# Substitutions in a minibinder against a phytocyanin domain

How does a sheet of β-strands fit a patch that is part greasy and part charged? The site on this target, a phytocyanin domain-containing protein, is mostly loops, mixing aromatic rings, acidic side chains and glycines. A binder has to cover nonpolar surface while leaving polar groups with either water or a partner.

Target sequence: MAQQRLWVALLVILLLKSKPTESNHYVVGDNEGWTYGVSSWPKGKVFYHNNVLVCMYEAVFNYQAGFHNVVRVNRHEYETCQPNPNSKTYDSGHDELRLKRGMNYFICSVPGHCHDGGMNISINAL

Starting minibinder, 74 residues: VSEDDYVVLGEERTSEDGEVTRVNVLVKPRRPLSKREATRVAESLAERLFRDGSYRPTVEFFPTGNFVARLTRV

Computed backbone of the complex, before any changes:
Amino acid sequence: MAQQRLWVALLVILLLKSKPTESNHYVVGDNEGWTYGVSSWPKGKVFYHNNVLVCMYEAVFNYQAGFHNVVRVNRHEYETCQPNPNSKTYDSGHDELRLKRGMNYFICSVPGHCHDGGMNISINAL
Amino acid sequence: VSEDDYVVLGEERTSEDGEVTRVNVLVKPRRPLSKREATRVAESLAERLFRDGSYRPTVEFFPTGNFVARLTRV
Repeated sequence: MAQQRLWVALLVILLLKSKPTESNHYVVGDNEGWTYGVSSWPKGKVFYHNNVLVCMYEAVFNYQAGFHNVVRVNRHEYETCQPNPNSKTYDSGHDELRLKRGMNYFICSVPGHCHDGGMNISINAL
Repeated sequence: VSEDDYVVLGEERTSEDGEVTRVNVLVKPRRPLSKREATRVAESLAERLFRDGSYRPTVEFFPTGNFVARLTRV
């Protein structure tokens, strides 16, 4: 009994490690990437959260470095387009951020890009 | 459409192999612009930014009336 449970656990672990690579990443904005007007991109999509024991799910932000950034924010900061001054800002041009269970909010904090440019997304990760 | 009818809020450029292949320009109209008017703004921006005329302009509106002029290399 203990040996069968070990083999089943090992098999489950191996199956989890063989997950499809495309299902592990959500490319924000698809081919257009992280750019003006991306706010509607999440509509009609189903997202799962990152769970290292089950599946690794990340949002991928592709853009030309120097033109945009990515800031994970809370609901209030998302609604006002005003990130906390102490928030980590990603600006590499290719940022991969883990999705947490529940609501995930991301903005570009470059002036005008969130409020006027539609560079804000909200993702409910199941 | 004159330049007094809108404000450019920002632009971004995408390069491939050292060559700019796409420019996106965020535009905020001072008055509602039609798709034809916004397209003319995008054409004017393409002309000023790329004198050789090698970019095709398209426009994408937001619900607010702001739009992106997307200039894609032809």

Structures and outcomes alike come from computation, not from measurement. Each round modifies the running best, initially the starting design. Target residues are always marked as such, and all others belong to the binder.

## Round 1: Glu11Val/Thr64Asn

Glu11, on strand 1, hydrogen-bonds through its backbone to target Tyr36. Thr64, in a loop, has no consistent contact. The predicted binding verdict is steady, and the starting design stays. Val11 only grazes target Tyr36 and Phe67, Asn64 grazes target His115 and Asp116, and Lys28 loses its salt bridge to target Asp116. Neither lost bond appears essential.

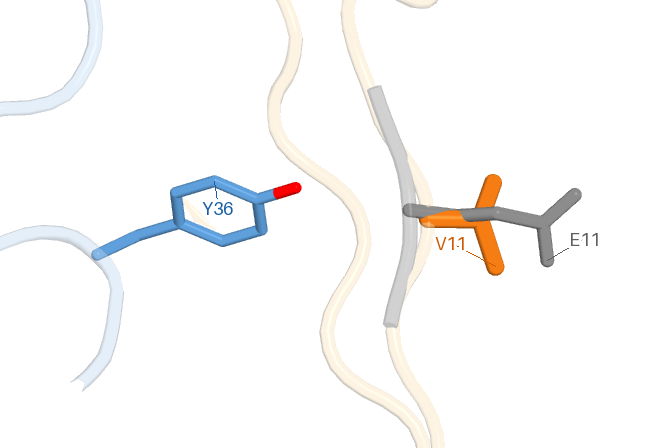
Glu11Val beside target Tyr36, with the old side chain gray, the new one orange and the target blue. In every panel, a dashed line is a polar contact in that particular model; a bond that most other predictions lack is treated as absent in the text.

## Round 2: Ser15Asn/Arg22Val

Ser15, on strand 1, brushes target Gln64, and Arg22, on strand 2, forms a salt bridge with target Glu32. Introduce this pair and predicted binding declines, so it is dropped. Asn15 keeps the faint contact, while Val22 makes no lasting one. Losing the charge pair is the likelier cause, though the substitutions are not separated.

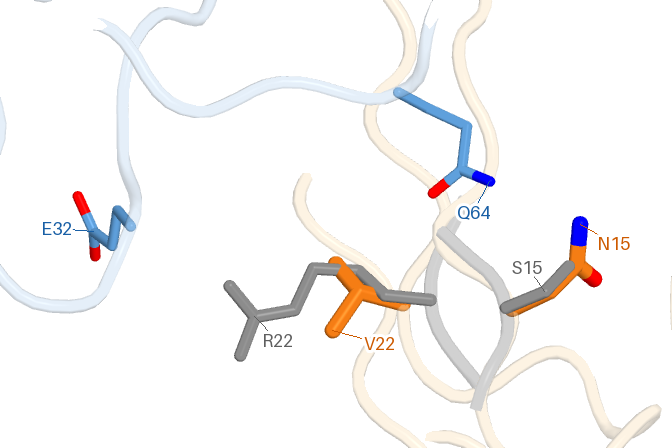
Ser15Asn/Arg22Val with target Glu32 and Gln64.

## Round 3: Arg13Phe

Arg13, on strand 1, rests against target Phe67. The computed outcome is no real change in binding, and arginine stays. Phe13 meets the same ring, suggesting that arginine's hydrocarbon stem already provides what this contact needs.

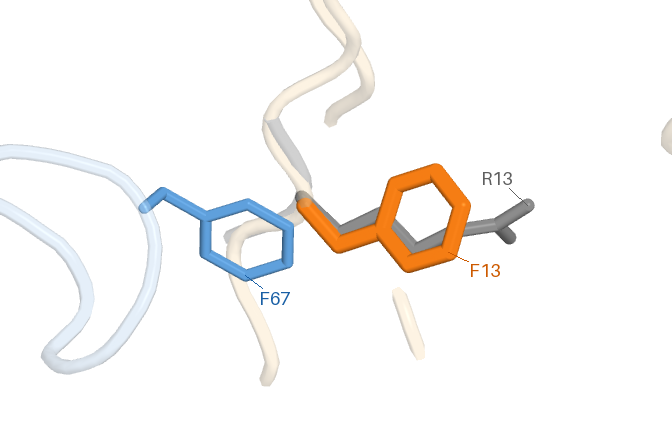
Arg13Phe beside target Phe67.

## Round 4: Leu26Ala

Leu26, on strand 2, lies against target Tyr36, Asp116 and Gly117, spanning two segments of that chain. Of the running best and this variant, the better predicted binder is the running best. Ala26 reaches only target Tyr36, which also loses its backbone bond from Glu11 and its packing with Asn24. Alanine is probably too short to fill the space between the segments.

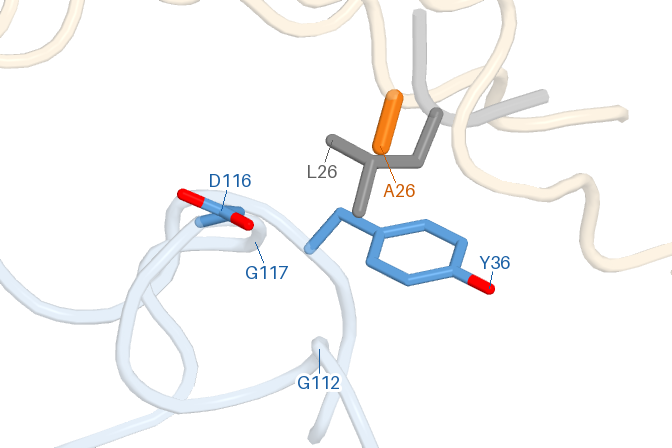
Leu26Ala with target Tyr36, Gly112, Asp116 and Gly117.

## Round 5: Glu11Gly/Leu26Arg

Both original residues touch target Tyr36, Glu11 through its backbone and Leu26 by packing. Per the model, the pair probably lowers affinity sharply, and it is discarded. The variant cannot be placed reliably, so its contacts are unknown. Glycine could loosen strand 1, and arginine could crowd the interface.

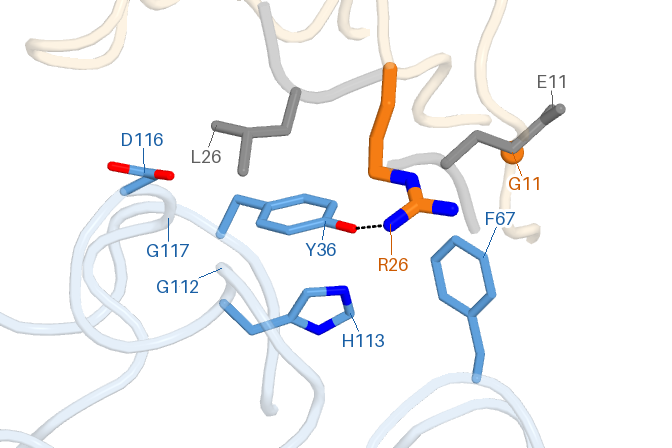
Glu11Gly/Leu26Arg with target Tyr36, Phe67, Asp116 and Gly117.

## Round 6: Leu26Thr/Asn66Arg

Leu26 contacts target Tyr36, Asp116 and Gly117, while Asn66, on strand 4, hydrogen-bonds to the backbone of that aspartate. These substitutions render the binder far less potent in the prediction and are not kept. No dependable binding geometry emerges. Threonine offers less nonpolar surface, and arginine may be too long for the backbone bond, so either could contribute.

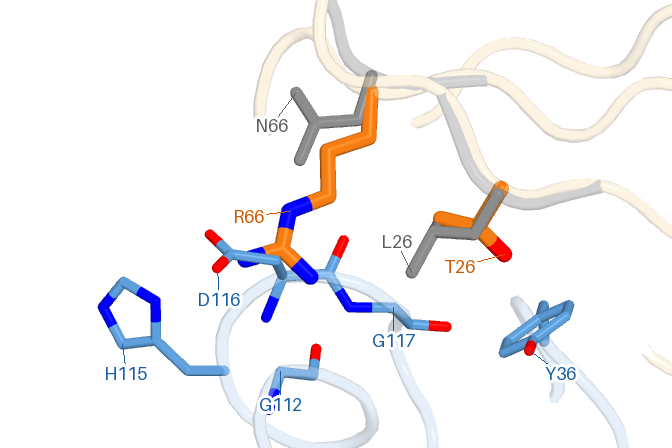
Leu26Thr/Asn66Arg laid onto the earlier design's pose, near target Tyr36, Asp116 and Gly117.

## Round 7: Asn66Arg/Val68Glu

On strand 4, Asn66 bonds to the backbone of target Asp116 and Val68 leans on target Tyr36. The modelled verdict is much worsened binding, and the running best stands. The binder's position is again uncertain. A carboxylate beside the aromatic ring may be costly to strip of water, but Asn66Arg, shared with the previous round, could also be responsible.

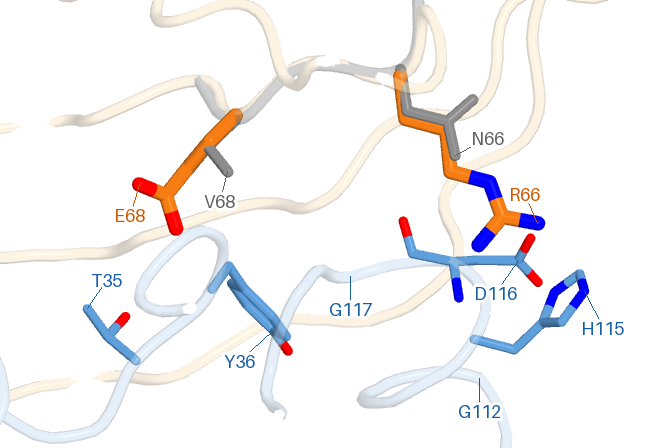
Asn66Arg/Val68Glu superimposed on the earlier pose, with target Thr35, Tyr36 and Asp116.

## Round 8: Leu26Arg

Leu26, which links target Tyr36 with target Asp116 and Gly117, now changes alone. Introduce arginine and what you get is a steep decline in predicted binding, so leucine stays. The model finds no convincing complex, showing that this substitution can do such damage without Glu11Gly. Despite the nearby acid, the space seems to suit a nonpolar side chain better than a long, charged one.

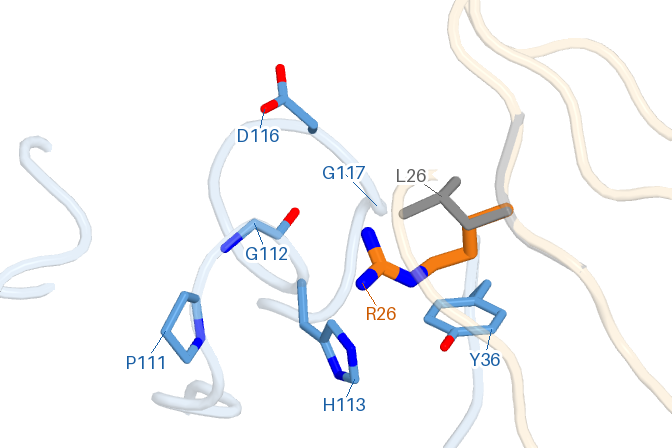
Leu26Arg laid onto the earlier pose, among target Tyr36, Gly112, Asp116 and Gly117.

## Round 9: Glu12Pro

Glu12, on strand 1, hydrogen-bonds to target Thr35 and His68 and sits against target Tyr36, Phe67 and His68. The predicted outcome is essentially unchanged binding, and proline is not adopted. Pro12 touches only target Phe67. Leu9 loses its packing with target Asp116, and Asn24 its packing with target Tyr36. However, Glu11 trades its backbone bond for a hydrogen bond to target Thr35 and contact with target Tyr36 and Phe67, which may compensate.

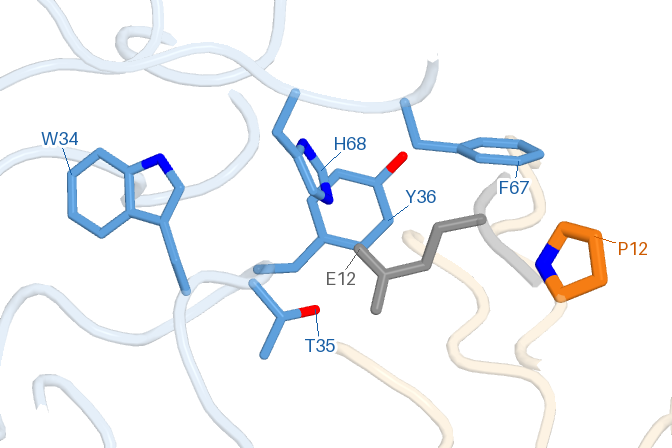
Glu12Pro with target Thr35, Tyr36, Phe67 and His68.

## Round 10: Thr14Arg

Thr14, on strand 1, makes only glancing contact with target Gln64. Of the two designs, the better predicted binder is the variant, by a wide margin, and it becomes the running best. Arg14 hydrogen-bonds to the backbone of target Glu32. Its reach probably supplies a new anchor, and positive charge may help near an acidic residue. The gain comes despite Glu12 leaving target Tyr36 and Lys28 losing its salt bridge.

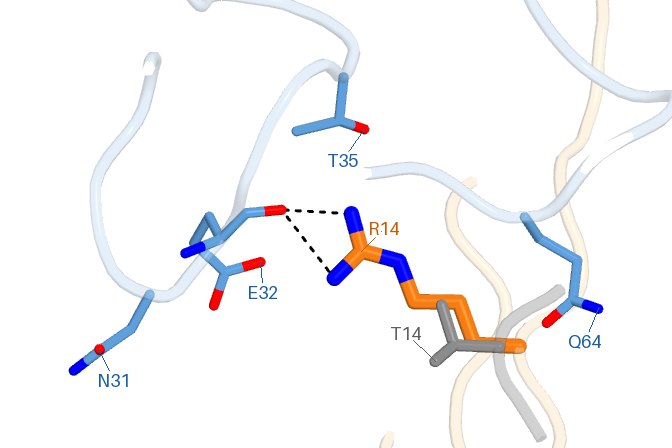
Thr14Arg with target Asn31, Glu32, Thr35 and Gln64.

## Round 11: Glu12Trp/Asn24Trp

Glu12 now engages target Thr35, Phe67 and His68, and Asn24, on strand 2, lies against target Tyr36. Per the model, the two tryptophans probably reduce affinity greatly, and neither is kept. There is no trustworthy arrangement to inspect, but the bulky rings may hold the sheet away from the target's loops.

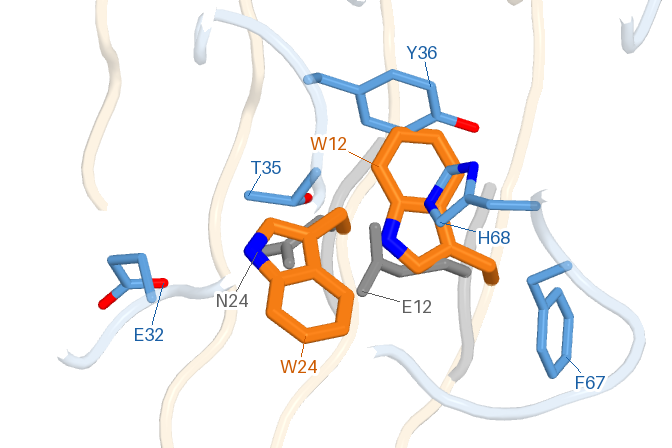
Glu12Trp/Asn24Trp superimposed on the earlier pose, with target Thr35, Tyr36, Phe67 and His68.

## Round 12: Leu26Val/Val68Ala

Leu26 and Val68 both press against target Tyr36, and Leu26 also reaches target Asp116 and Gly117. Shortening both is expected to render the binder less potent, so the running best stays. Val26 loses the aspartate, Ala68 scarcely reaches the tyrosine, and Glu11 loses its backbone bond. Thinner packing plausibly outweighs new contacts from Glu60 to target Ser40 and from Phe62 to target Gly118.

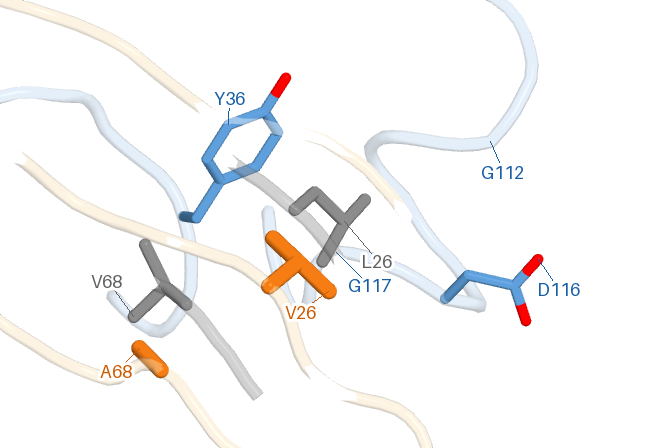
Leu26Val/Val68Ala with target Tyr36, Asp116 and Gly117.

## Round 13: Glu12Pro/Asn24Tyr

Glu12 bonds to target Thr35 and His68, and Asn24 adjoins target Tyr36. The computed binding verdict is greatly worsened, and the pair is set aside. The complex is too uncertain to yield contacts. Since proline alone is tolerated in round 9, suspicion falls on the bulk of Tyr24, although that earlier design lacks Arg14.

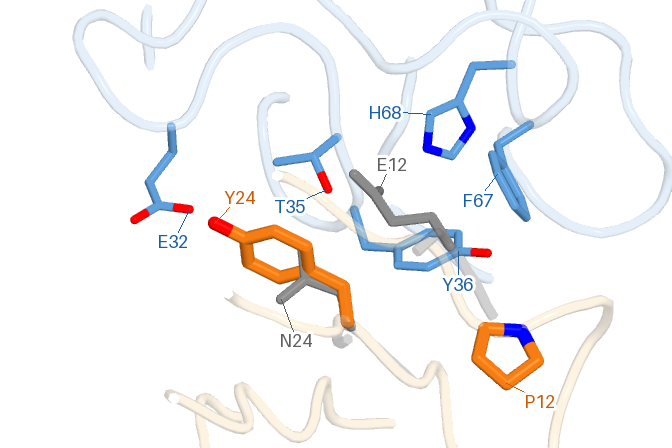
Glu12Pro/Asn24Tyr laid onto the earlier pose, with target Thr35, Tyr36, Phe67 and His68.

## Round 14: Asn24Gln/Lys28Arg

On strand 2, Asn24 touches target Tyr36 and Lys28 just skims target Asp116. Introduce these conservative substitutions and predicted binding falls steeply, so neither carries forward. Gln24 keeps the tyrosine contact and hydrogen-bonds to target Thr35, while Arg28 forms a salt bridge with target Asp116. These seemingly favorable contacts do not explain the loss.

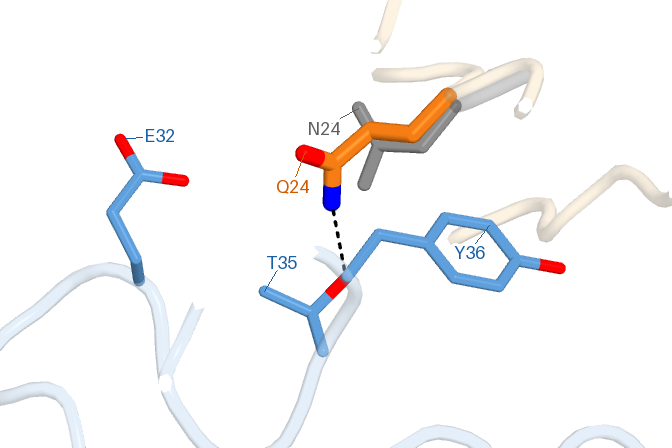
Asn24Gln with target Glu32, Thr35 and Tyr36.

## Round 15: Arg14His/Ser15Phe

Arg14 bonds to the backbone of target Glu32, and the backbone of Ser15 now bonds to target Gln64. The predicted outcome is a large loss of binding, leaving the running best in place. His14 only brushes those two target residues, and Phe15 rests on the glutamine without the hydrogen bond. Glu12 and Lys28 regain the contacts lost in round 10. Removal of the arginine anchor is a likely cause, though Phe15 may contribute.

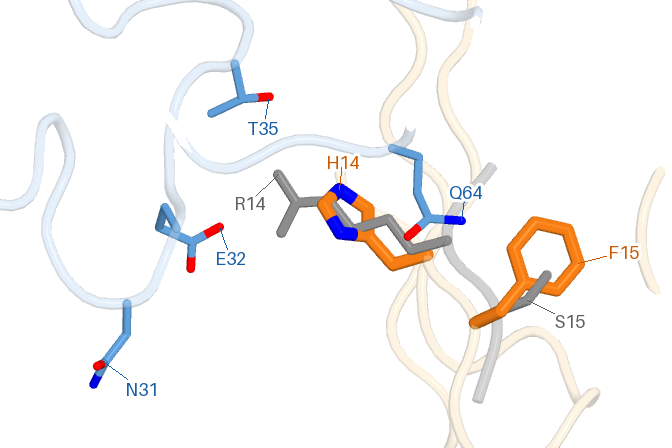
Arg14His/Ser15Phe with target Asn31, Glu32, Thr35 and Gln64.

## Round 16: Glu12Asp/Phe62Leu

Glu12 contacts target Thr35, Phe67 and His68, while Phe62, on strand 3, covers target Tyr36, Gly37 and Gly117. Between the running best and this variant, the better modelled binder is the variant, and both substitutions are kept. Asp12 preserves glutamate's hydrogen bonds and packing. Leu62 touches only target Gly117, and Asn24 no longer lies against target Tyr36. The shorter acid may give up less flexibility to make the same bonds, but the contacts show no clear source of the gain, and neither substitution is tested alone.

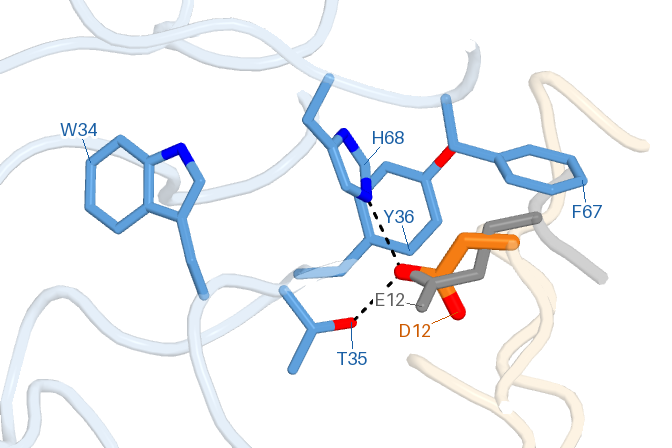
Glu12Asp with target Thr35, Tyr36, Phe67 and His68.

## The final design: Glu12Asp/Thr14Arg/Phe62Leu

The overall best design has a confidently modelled interface and is predicted to bind far better than the start.

Final sequence: VSEDDYVVLGEDRRSEDGEVTRVNVLVKPRRPLSKREATRVAESLAERLFRDGSYRPTVEFLPTGNFVARLTRV

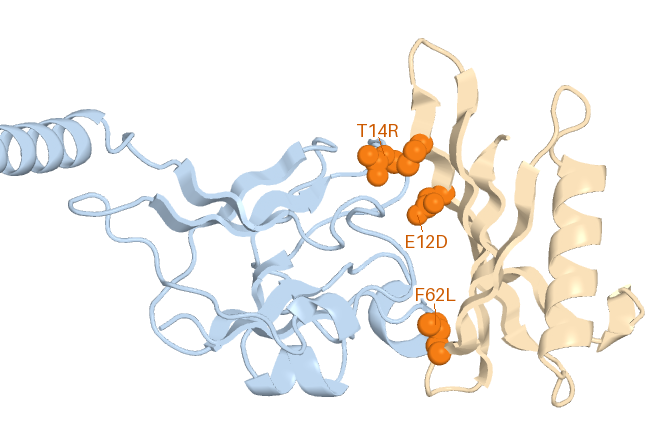
The final complex, with the target pale blue, the binder pale orange and the side chains that differ from the start as orange spheres.

## What this target wants from a binder

The predictions favor a nonpolar center around target Tyr36, supplied by Leu26 and Val68. Leu26 also reaches target Asp116 and Gly117, and every variant replacing it fares worse. Position 62 need not be aromatic, since leucine serves against target Gly117, at least alongside Asp12.

Around that center, they favor well-placed polar groups. Arg14, reaching the backbone of target Glu32, gives the clearest gain, while Arg22 and Arg70 pair with that residue's charge. Asp12 hydrogen-bonds to target Thr35 and His68, Asn24 to target Thr35, and Asn66 to the backbone of target Asp116. Position 13 accepts either arginine or phenylalanine against target Phe67.

The predictions argue against shrinking Leu26 or replacing it with arginine. On the less certain evidence of paired substitutions, they also discourage enlarging Asn24, removing Arg14 or Arg22, placing arginine at 66, and making position 68 smaller or acidic. A salt bridge from position 28 to target Asp116 appears dispensable, and an added contact does not by itself mean better predicted binding.